Researcher: The target is a CobQ/CobB/MinD/ParA nucleotide binding domain-containing protein from Acinetobacter, possibly one domain of it: MILLIANSKGGVGKTSLATSFLAELAKNNAVIGVDLDSANKAASDIWSSQRTEEQGKFYYMSGNILDELKNAGREYDHVVIDAGGYDNAELRSAMVVADVILVPLKVGANSNIEGFRNTVDLIASINKTRENKARVIGVVTGKPHIGSTPEIDRAINEIVEEPNIESVNTIIGDRTWYGRAYDSYQGLTELEPENHREKKYIDIAKDEFLNLFNEVMNVE

The starting design is a 64-residue minibinder: SRRELAEMLAEQIREYHSLMLAMWSGEISPETFERLAGEVEAVDRVLKRLIRRADAEADAAARR

A model of the two together, with the target as the first chain:
């Protein structure tokens, strides 16, 4: 399966779900990551630097990548593409071949909503031309320890009201454990607690991520 | 109406999130969460199917 993580501008690398998806898939599958962030290349140059092929790695791709993506889709069980919300030829190629496109919407600024809408509109325009349409999934990200708030409700409503995107039940909290895992060259589900106090909170973060992972990876 | 279906789906997402918070706080057991979340998921699948149908019908009408 080819999974595209279509982040808004500035959402790649340390703040992207892509590294955690790749690492979890790598546990039982042959996987490859594709890093489309030309500005930083953090997933390919930094995060992948201390990983083996078996653990899952990102490789930077640019230019005419459509055939490379198709070849990766045939050679690996899963391909995870990390993209940063810039409308360019590489992102469009990823949108043409992806089986599933996950579009995060971070709770907060109105610019996040604008970026989300622009990304979904681009996906919808490309998806209309495809014979085999991508499954397009919106996920709310942000504030984990607050129940329903106007900002969370607005993000949920943005996703459910959009005709070109499917919702999921999981809301991804703003959890420091993603950053901890990333700085250790790990996905979230590879992270181990350093003490018994951390274990509860790391387990919650893993449970939340795995709930999203199952909603994205399962067809039903 | 599509708007009413979307409002119902938004409520289901909020309910699911509340169930996860309750499980993590220890207010409900993992077994209770599984049962209640399963009920929410069953409703979600129906709502999503109806929304997709409404969107497809709207698209077809727009082409006419």
């Amino acid at each position: 399966m080819i999974l595209l993580i279509a982040n808004s501008k500035g959402g790649v690398g340390k703040t992207s779900l892509a590294t955690s998806f790749l690492a979890e898939l790598a546990k039982n599958n042959a996987v490859i990551g594709v890093d489309l962030d030309s500005a930083n290349k953090a997933a390919s140059d930094i995060w992948s630097s201390q990983r083996t092929e078996e653990q899952g790695k990102f490789y930077y791709m640019s230019g005419n990548i459509l055939d490379e993506l198709k070849n990766a889709g045939r050679e690996y069980d899963h391909v995870v593409i990390d993209a940063g919300g810039y409308d360019n030829a590489e992102l469009r190629s990823a949108m043409v071949v992806a089986d599933v496109i996950l579009v995060p919407l971070k709770v907060g600024a109105n610019s996040n909503i604008e970026g989300f809408r622009n990304t979904v509109d681009l996906i919808a325009s490309i998806n209309k031309t495809r014979e085999n349409k991508a499954r397009v999934i919106g996920v709310v990200t942000g504030k984990p320890h607050i129940g329903s708030t106007p900002e969370i409700d607005r993000a949920i409503n943005e996703i459910v009201e959009e005709p070109n995107i499917e919702s999921v039940n999981t809301i991804i909290g703003d959890r420091t454990w993603y950053g901890r895992a990333y700085d250790s060259y790990q996905g979230l589900t590879e992270l181990e607690p350093e003490n018994h106090r951390e274990k509860k909170y790391i387990d919650i973060a893993k449970d939340e991520f795995l709930n999203l992972f199952n909603e994205v990876m399962n067809v039903e | 109406s599509r708007r009413e279906l979307a409002e119902m789906l938004a409520e289901q997402i909020r309910e699911y999130h509340s169930l996860m918070l309750a499980m993590w706080s220890g207010e409900i057991s993992p077994e209770t969460f599984e049962r209640l979340a399963g009920e929410v998921e069953a409703v979600d699948r129906v709502l999503k199917r109806l929304i997709r149908r409404a969107d497809a019908e709207a698209d077809a009408a727009a082409r006419r």

What does the site look like?

Modeller: All structures and effects described here come from computation rather than measurement. The binder's first helix lies across target helices and loops. Its Arg2, Ala6 and Leu9 gather around target Val160, its Ile13 and His17 meet target Ile156 and Ile171, and its Tyr16, Met20 and Trp24 reach the target helix bearing Ile204, Asp207 and Asn211. From the binder's second helix, Asp44, Lys48 and Asp55 contact target Asn169, Ser167 and Pro163, respectively.

Researcher: What does Trp24Phe do to the binder?

Modeller: It is predicted to weaken binding greatly. Tryptophan rests against target Ile204 and Glu208 and hydrogen-bonds to Asp207, whereas the phenylalanine design cannot be placed reliably. Losing the ring NH that can donate this bond is a plausible cause.

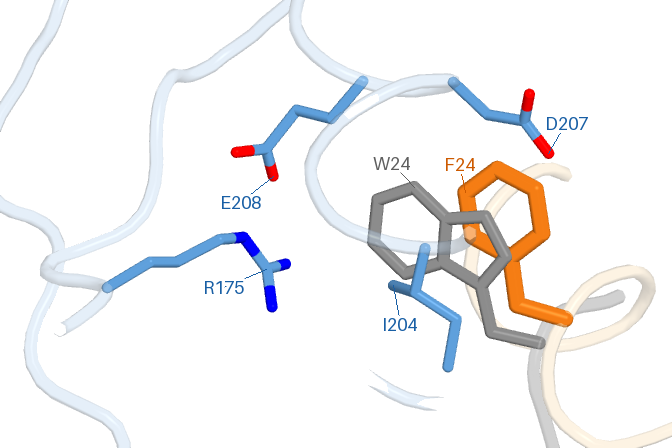
Trp24Phe beside target Ile204, Asp207 and Glu208, with the old side chain gray, the new one orange and target residues blue. Throughout, dashed lines are the polar contacts of just the one model drawn; a bond that most other predictions lack is treated as absent in the text.

Researcher: And Arg2Asn/Arg14Thr?

Modeller: The pair is computed to be highly unfavorable. Binder Arg2 hydrogen-bonds to the backbone of target Val160, while binder Arg14 only grazes the target around Asp153 and Asn157. Shortening both leaves no dependable binding arrangement, and their effects cannot be separated.

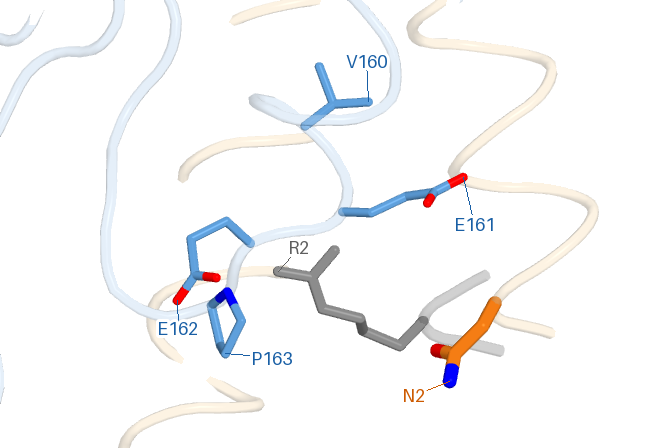
Arg2Asn, overlaid on the earlier design's pose, with target Val160, Glu161 and Pro163.

Researcher: How does Leu9Phe/Trp24Tyr fare?

Modeller: Predicted binding weakens sharply. Binder position 9 shifts from target Val160 to Ser167 and Val168. The tyrosine keeps contact with target Ile204 and makes a backbone hydrogen bond to Lys200, but the Asp207 bond is gone. Gains elsewhere, including a salt bridge from binder Lys48 to target Glu166, apparently do not compensate. Either replacement could be responsible.

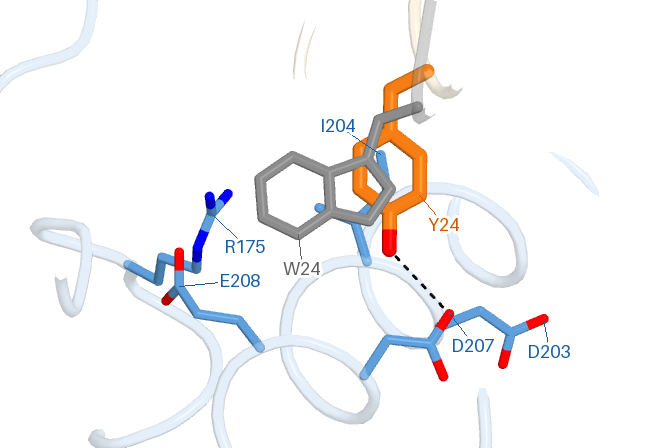
Trp24Tyr with target Asp203, Ile204, Asp207 and Glu208.

Researcher: What about Ala10Lys?

Modeller: It is computed to be very unfavorable. The first-helix alanine scarcely reaches target Ile156, Asn157 and Val160, while lysine lies against them all and hydrogen-bonds to Asn157. However, binder Ala6 loses target Val160, and binder Glu7 comes close to the like-charged target Glu161. The longer side chain may disturb how the helix sits.

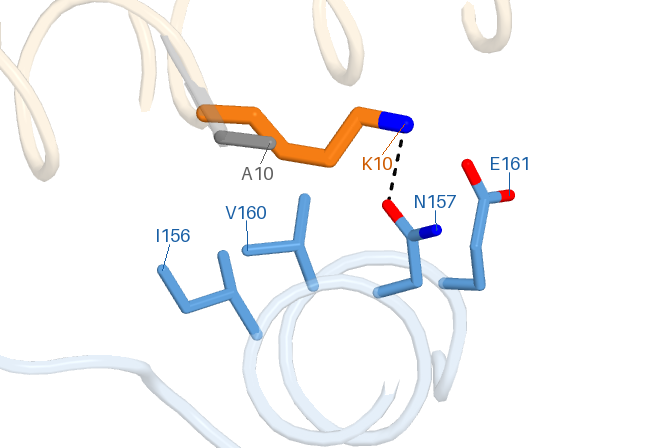
Ala10Lys with target Ile156, Asn157, Val160 and Glu161.

Researcher: What happens with Trp24Val?

Modeller: Binding is predicted to weaken severely, and no trustworthy pose emerges. Valine cannot reproduce tryptophan's hydrogen bond to target Asp207, and it is probably too short to cover Ile204 and Glu208.

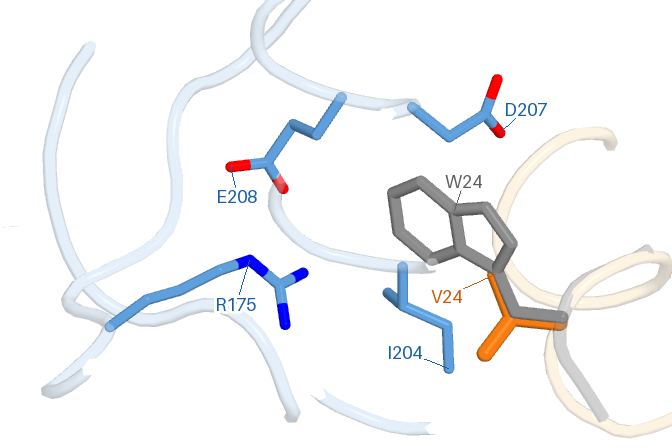
Trp24Val, overlaid on the earlier design's pose, with target Ile204, Asp207 and Glu208.

Researcher: And Tyr16Leu?

Modeller: That replacement is computed to be strongly unfavorable. Tyrosine spans two target asparagines, leaning on Asn169 and hydrogen-bonding to Asn211. Leucine has neither the reach nor the hydroxyl, which may explain why the binder's placement becomes uncertain.

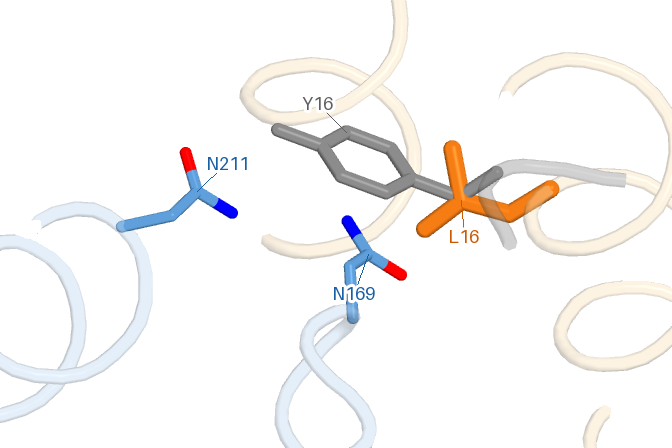
Tyr16Leu, overlaid on the earlier design's pose, with target Asn169 and Asn211.

Researcher: What does Met20Leu do?

Modeller: It is predicted to weaken binding by a wide margin. Methionine nestles against target Asn211, while the leucine design has no reliable pose. Both are hydrophobic, so shape may matter here, with a flexible, unbranched chain fitting where a branched one does not.

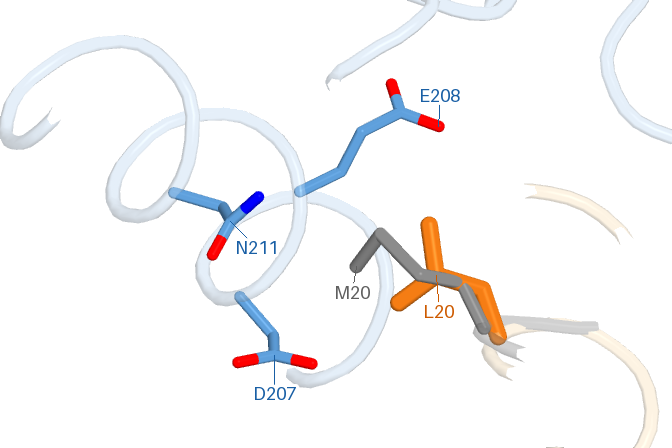
Met20Leu, overlaid on the earlier design's pose, with target Asp207, Glu208 and Asn211.

Researcher: How about Leu21Gln?

Modeller: This is predicted to strengthen binding, and it becomes the working design. Leucine only brushes target Pro144 and Gly147, and glutamine only brushes Lys143. The gains lie along the same helix, where binder Ile13 now meets target Ile171 and binder His17 meets target Lys143. A polar residue at this edge may let its neighbors settle closer.

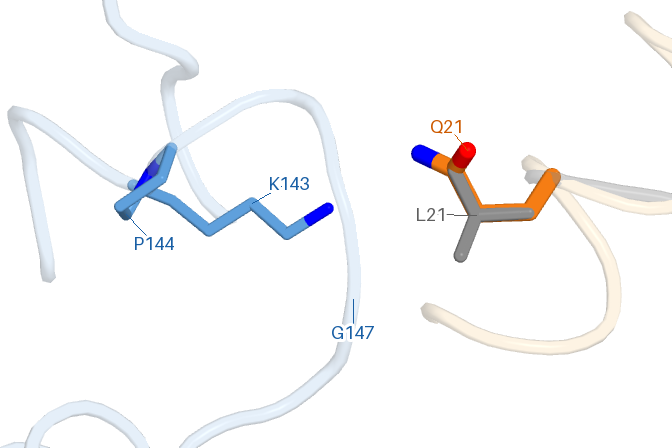
Leu21Gln with target Lys143, Pro144 and Gly147.

Researcher: What does Trp24His do on that background?

Modeller: It is computed to be favorable and joins Gln21 in the working design. Histidine gives up contact with target Glu208 but keeps Ile204 and the hydrogen bond to Asp207. Like tryptophan, it offers a ring NH, suggesting that a well-placed donor matters more than bulk.

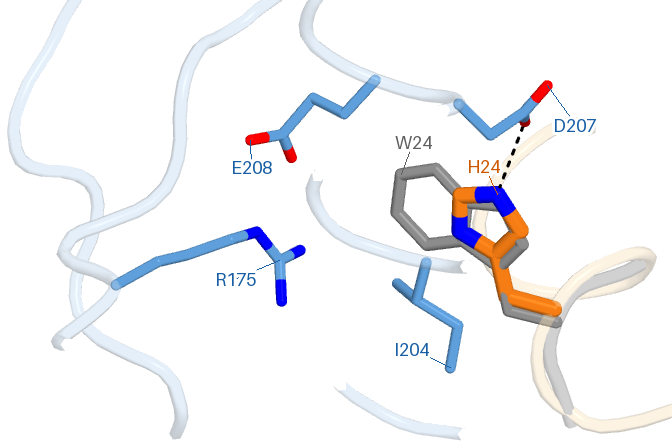
Trp24His with target Ile204, Asp207 and Glu208.

Researcher: And Arg2Lys?

Modeller: Predicted binding weakens greatly. In the working design, arginine bonds to the backbone of target Val160 and lies along Glu161. Lysine hardly reaches target Glu161 and Pro163, and binder Asp55 loses its contact with that proline. Positive charge alone seems insufficient without arginine's longer reach and flat guanidinium group.

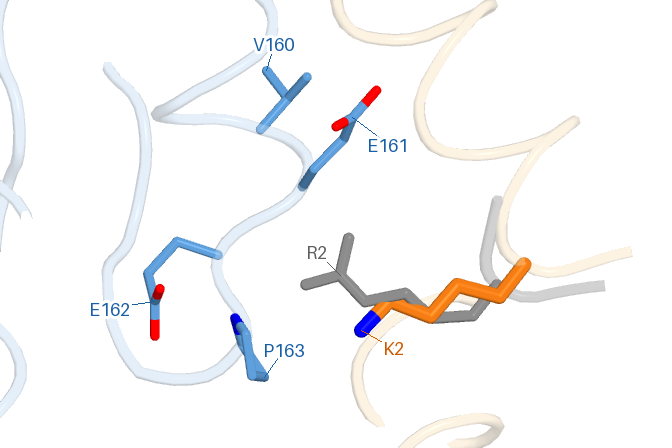
Arg2Lys with target Val160, Glu161 and Pro163.

Researcher: What is the effect of Leu9Glu/Ile13Leu?

Modeller: Together they are computed to be highly unfavorable, with no credible pose. Binder Leu9 and Ile13 cover a hydrophobic patch formed by target Val160, Ile156 and Ile171. Burying glutamate there could be costly, and leucine branches differently from isoleucine, but neither effect is isolated.

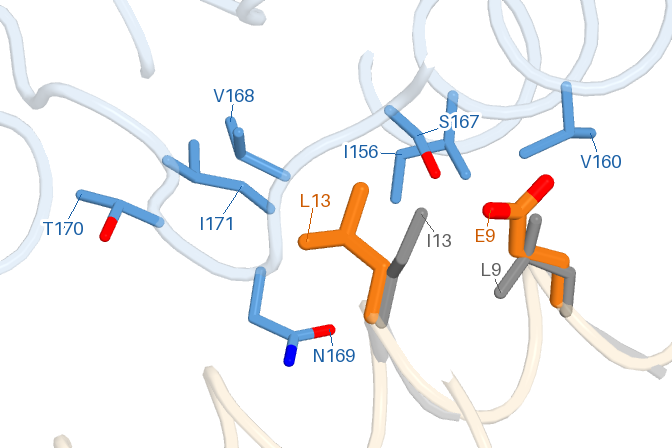
Leu9Glu/Ile13Leu, overlaid on the earlier design's pose, with target Ile156, Val160 and Ile171.

Researcher: How does Arg2Met fare?

Modeller: It is predicted to weaken binding sharply and leaves the pose uncertain. Methionine cannot donate arginine's hydrogen bond to the backbone of target Val160, and it brings no charge to complement Glu161. A long side chain alone appears inadequate.

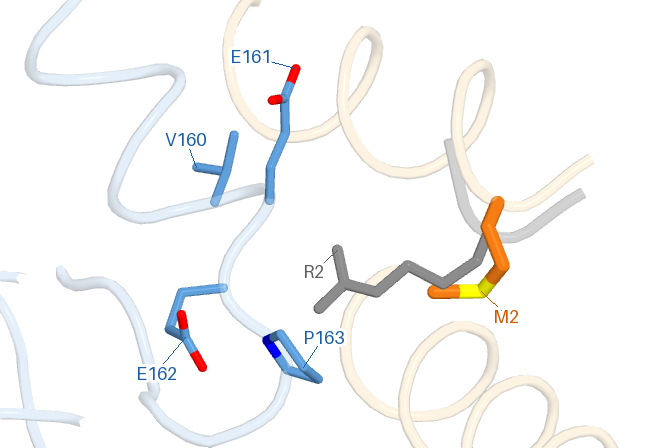
Arg2Met with target Val160, Glu161 and Glu162.

Researcher: What about His24Arg?

Modeller: The computed effect is very unfavorable. Arginine keeps contact with target Ile204 but loses the Asp207 bond and approaches Arg175, which probably repels it. Elsewhere, binder Arg2 and Ile13 lose their packing against target Glu161 and Ile171, and a salt bridge from binder Arg14 to target Asp153 disappears.

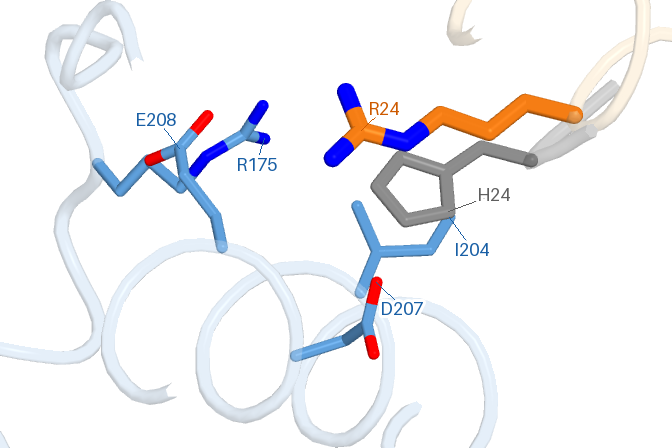
His24Arg with target Arg175, Ile204 and Asp207.

Researcher: And Ile13Gln/His17Tyr?

Modeller: This pair is predicted to weaken binding severely, with no dependable placement. Binder Ile13 contacts target Ile156 and Ile171, and binder His17 contacts target Lys143 and Ile171. Glutamine may be too polar for that surface, or tyrosine too large, or both.

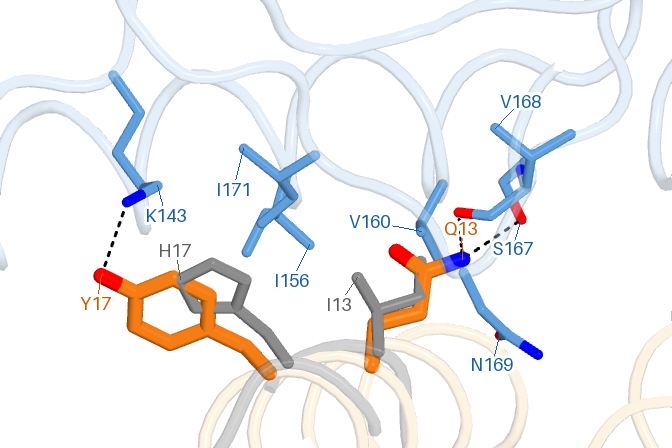
Ile13Gln/His17Tyr with target Lys143, Ile156 and Ile171.

Researcher: What happens with Met23Lys/Asp44Thr?

Modeller: Binding is predicted to strengthen, so both enter the working design. On the first helix, methionine only skims target Asp207, whereas lysine forms a salt bridge with it. On the second, threonine preserves aspartate's hydrogen bond to target Asn169 and adds packing against it. Either or both could account for the gain.

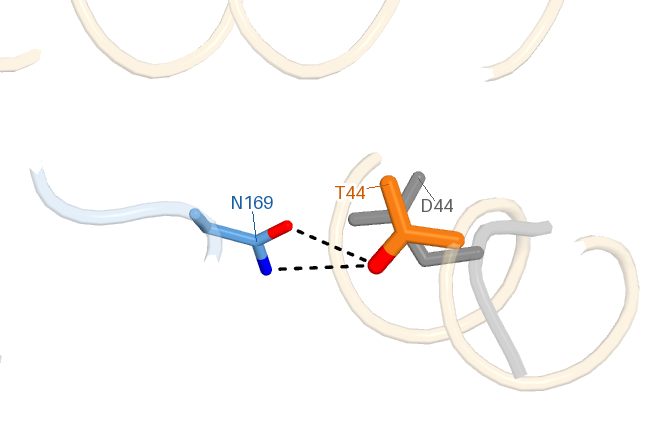
Asp44Thr with target Asn169.

Researcher: How about Arg14Glu/Tyr16Ile?

Modeller: That combination is computed to be strongly unfavorable, and its pose is unreliable. Binder Arg14 makes only glancing contact with target Asp153, Ile156 and Asn157, but glutamate could repel the aspartate. Isoleucine removes the ring that rests on target Asn169 and the hydroxyl available to Asn211. That echoes Tyr16Leu, though the share of each replacement is unknown.

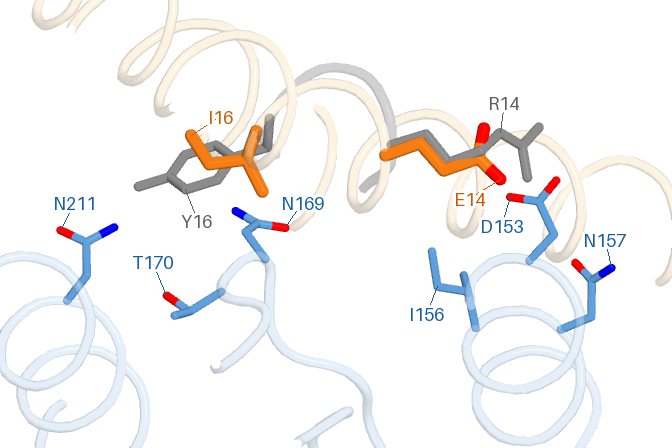
Arg14Glu/Tyr16Ile, overlaid on the earlier design's pose, with target Asp153, Asn169 and Asn211.

Researcher: Which design is best overall?

Modeller: Leu21Gln/Met23Lys/Trp24His/Asp44Thr is predicted to strengthen binding greatly over the start. Its interface is modelled with confidence, although binder Arg63 sits near the like-charged target Lys128. Its sequence is: SRRELAEMLAEQIREYHSLMQAKHSGEISPETFERLAGEVEAVTRVLKRLIRRADAEADAAARR

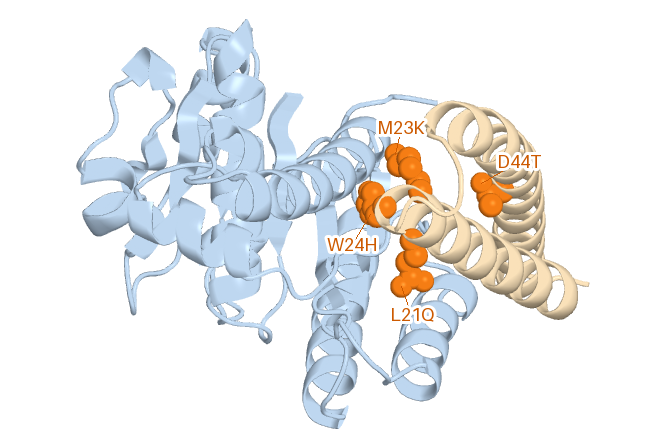
The final complex, with the target pale blue, the binder pale orange and side chains that differ from the start as orange spheres.

Researcher: What does this target want from a binder?

Modeller: The predictions favor a first helix that covers target Val160, Ile156 and Ile171 with nonpolar Ala6, Leu9 and Ile13, supported by His17. At one end, they favor binder Arg2 bonding to the target backbone. Toward the other, they favor binder Tyr16 and unbranched Met20 against target Asn211, polar Gln21 at the edge, and a ring NH at position 24, preferably histidine, for target Asp207. Binder Lys23 and Thr44 are favored as a pair, meeting target Asp207 and Asn169. On the second helix, Lys48 and Asp55 also hold the target loop at Glu166, Ser167 and Pro163.

The predictions argue against lysine or methionine at binder position 2, lysine at 10, leucine at 16 or 20, and side chains at 24 that lose the bond to target Asp207 or bring positive charge near target Arg175. Polar residues at binder positions 9 and 13 also look risky, though that evidence comes only from paired replacements.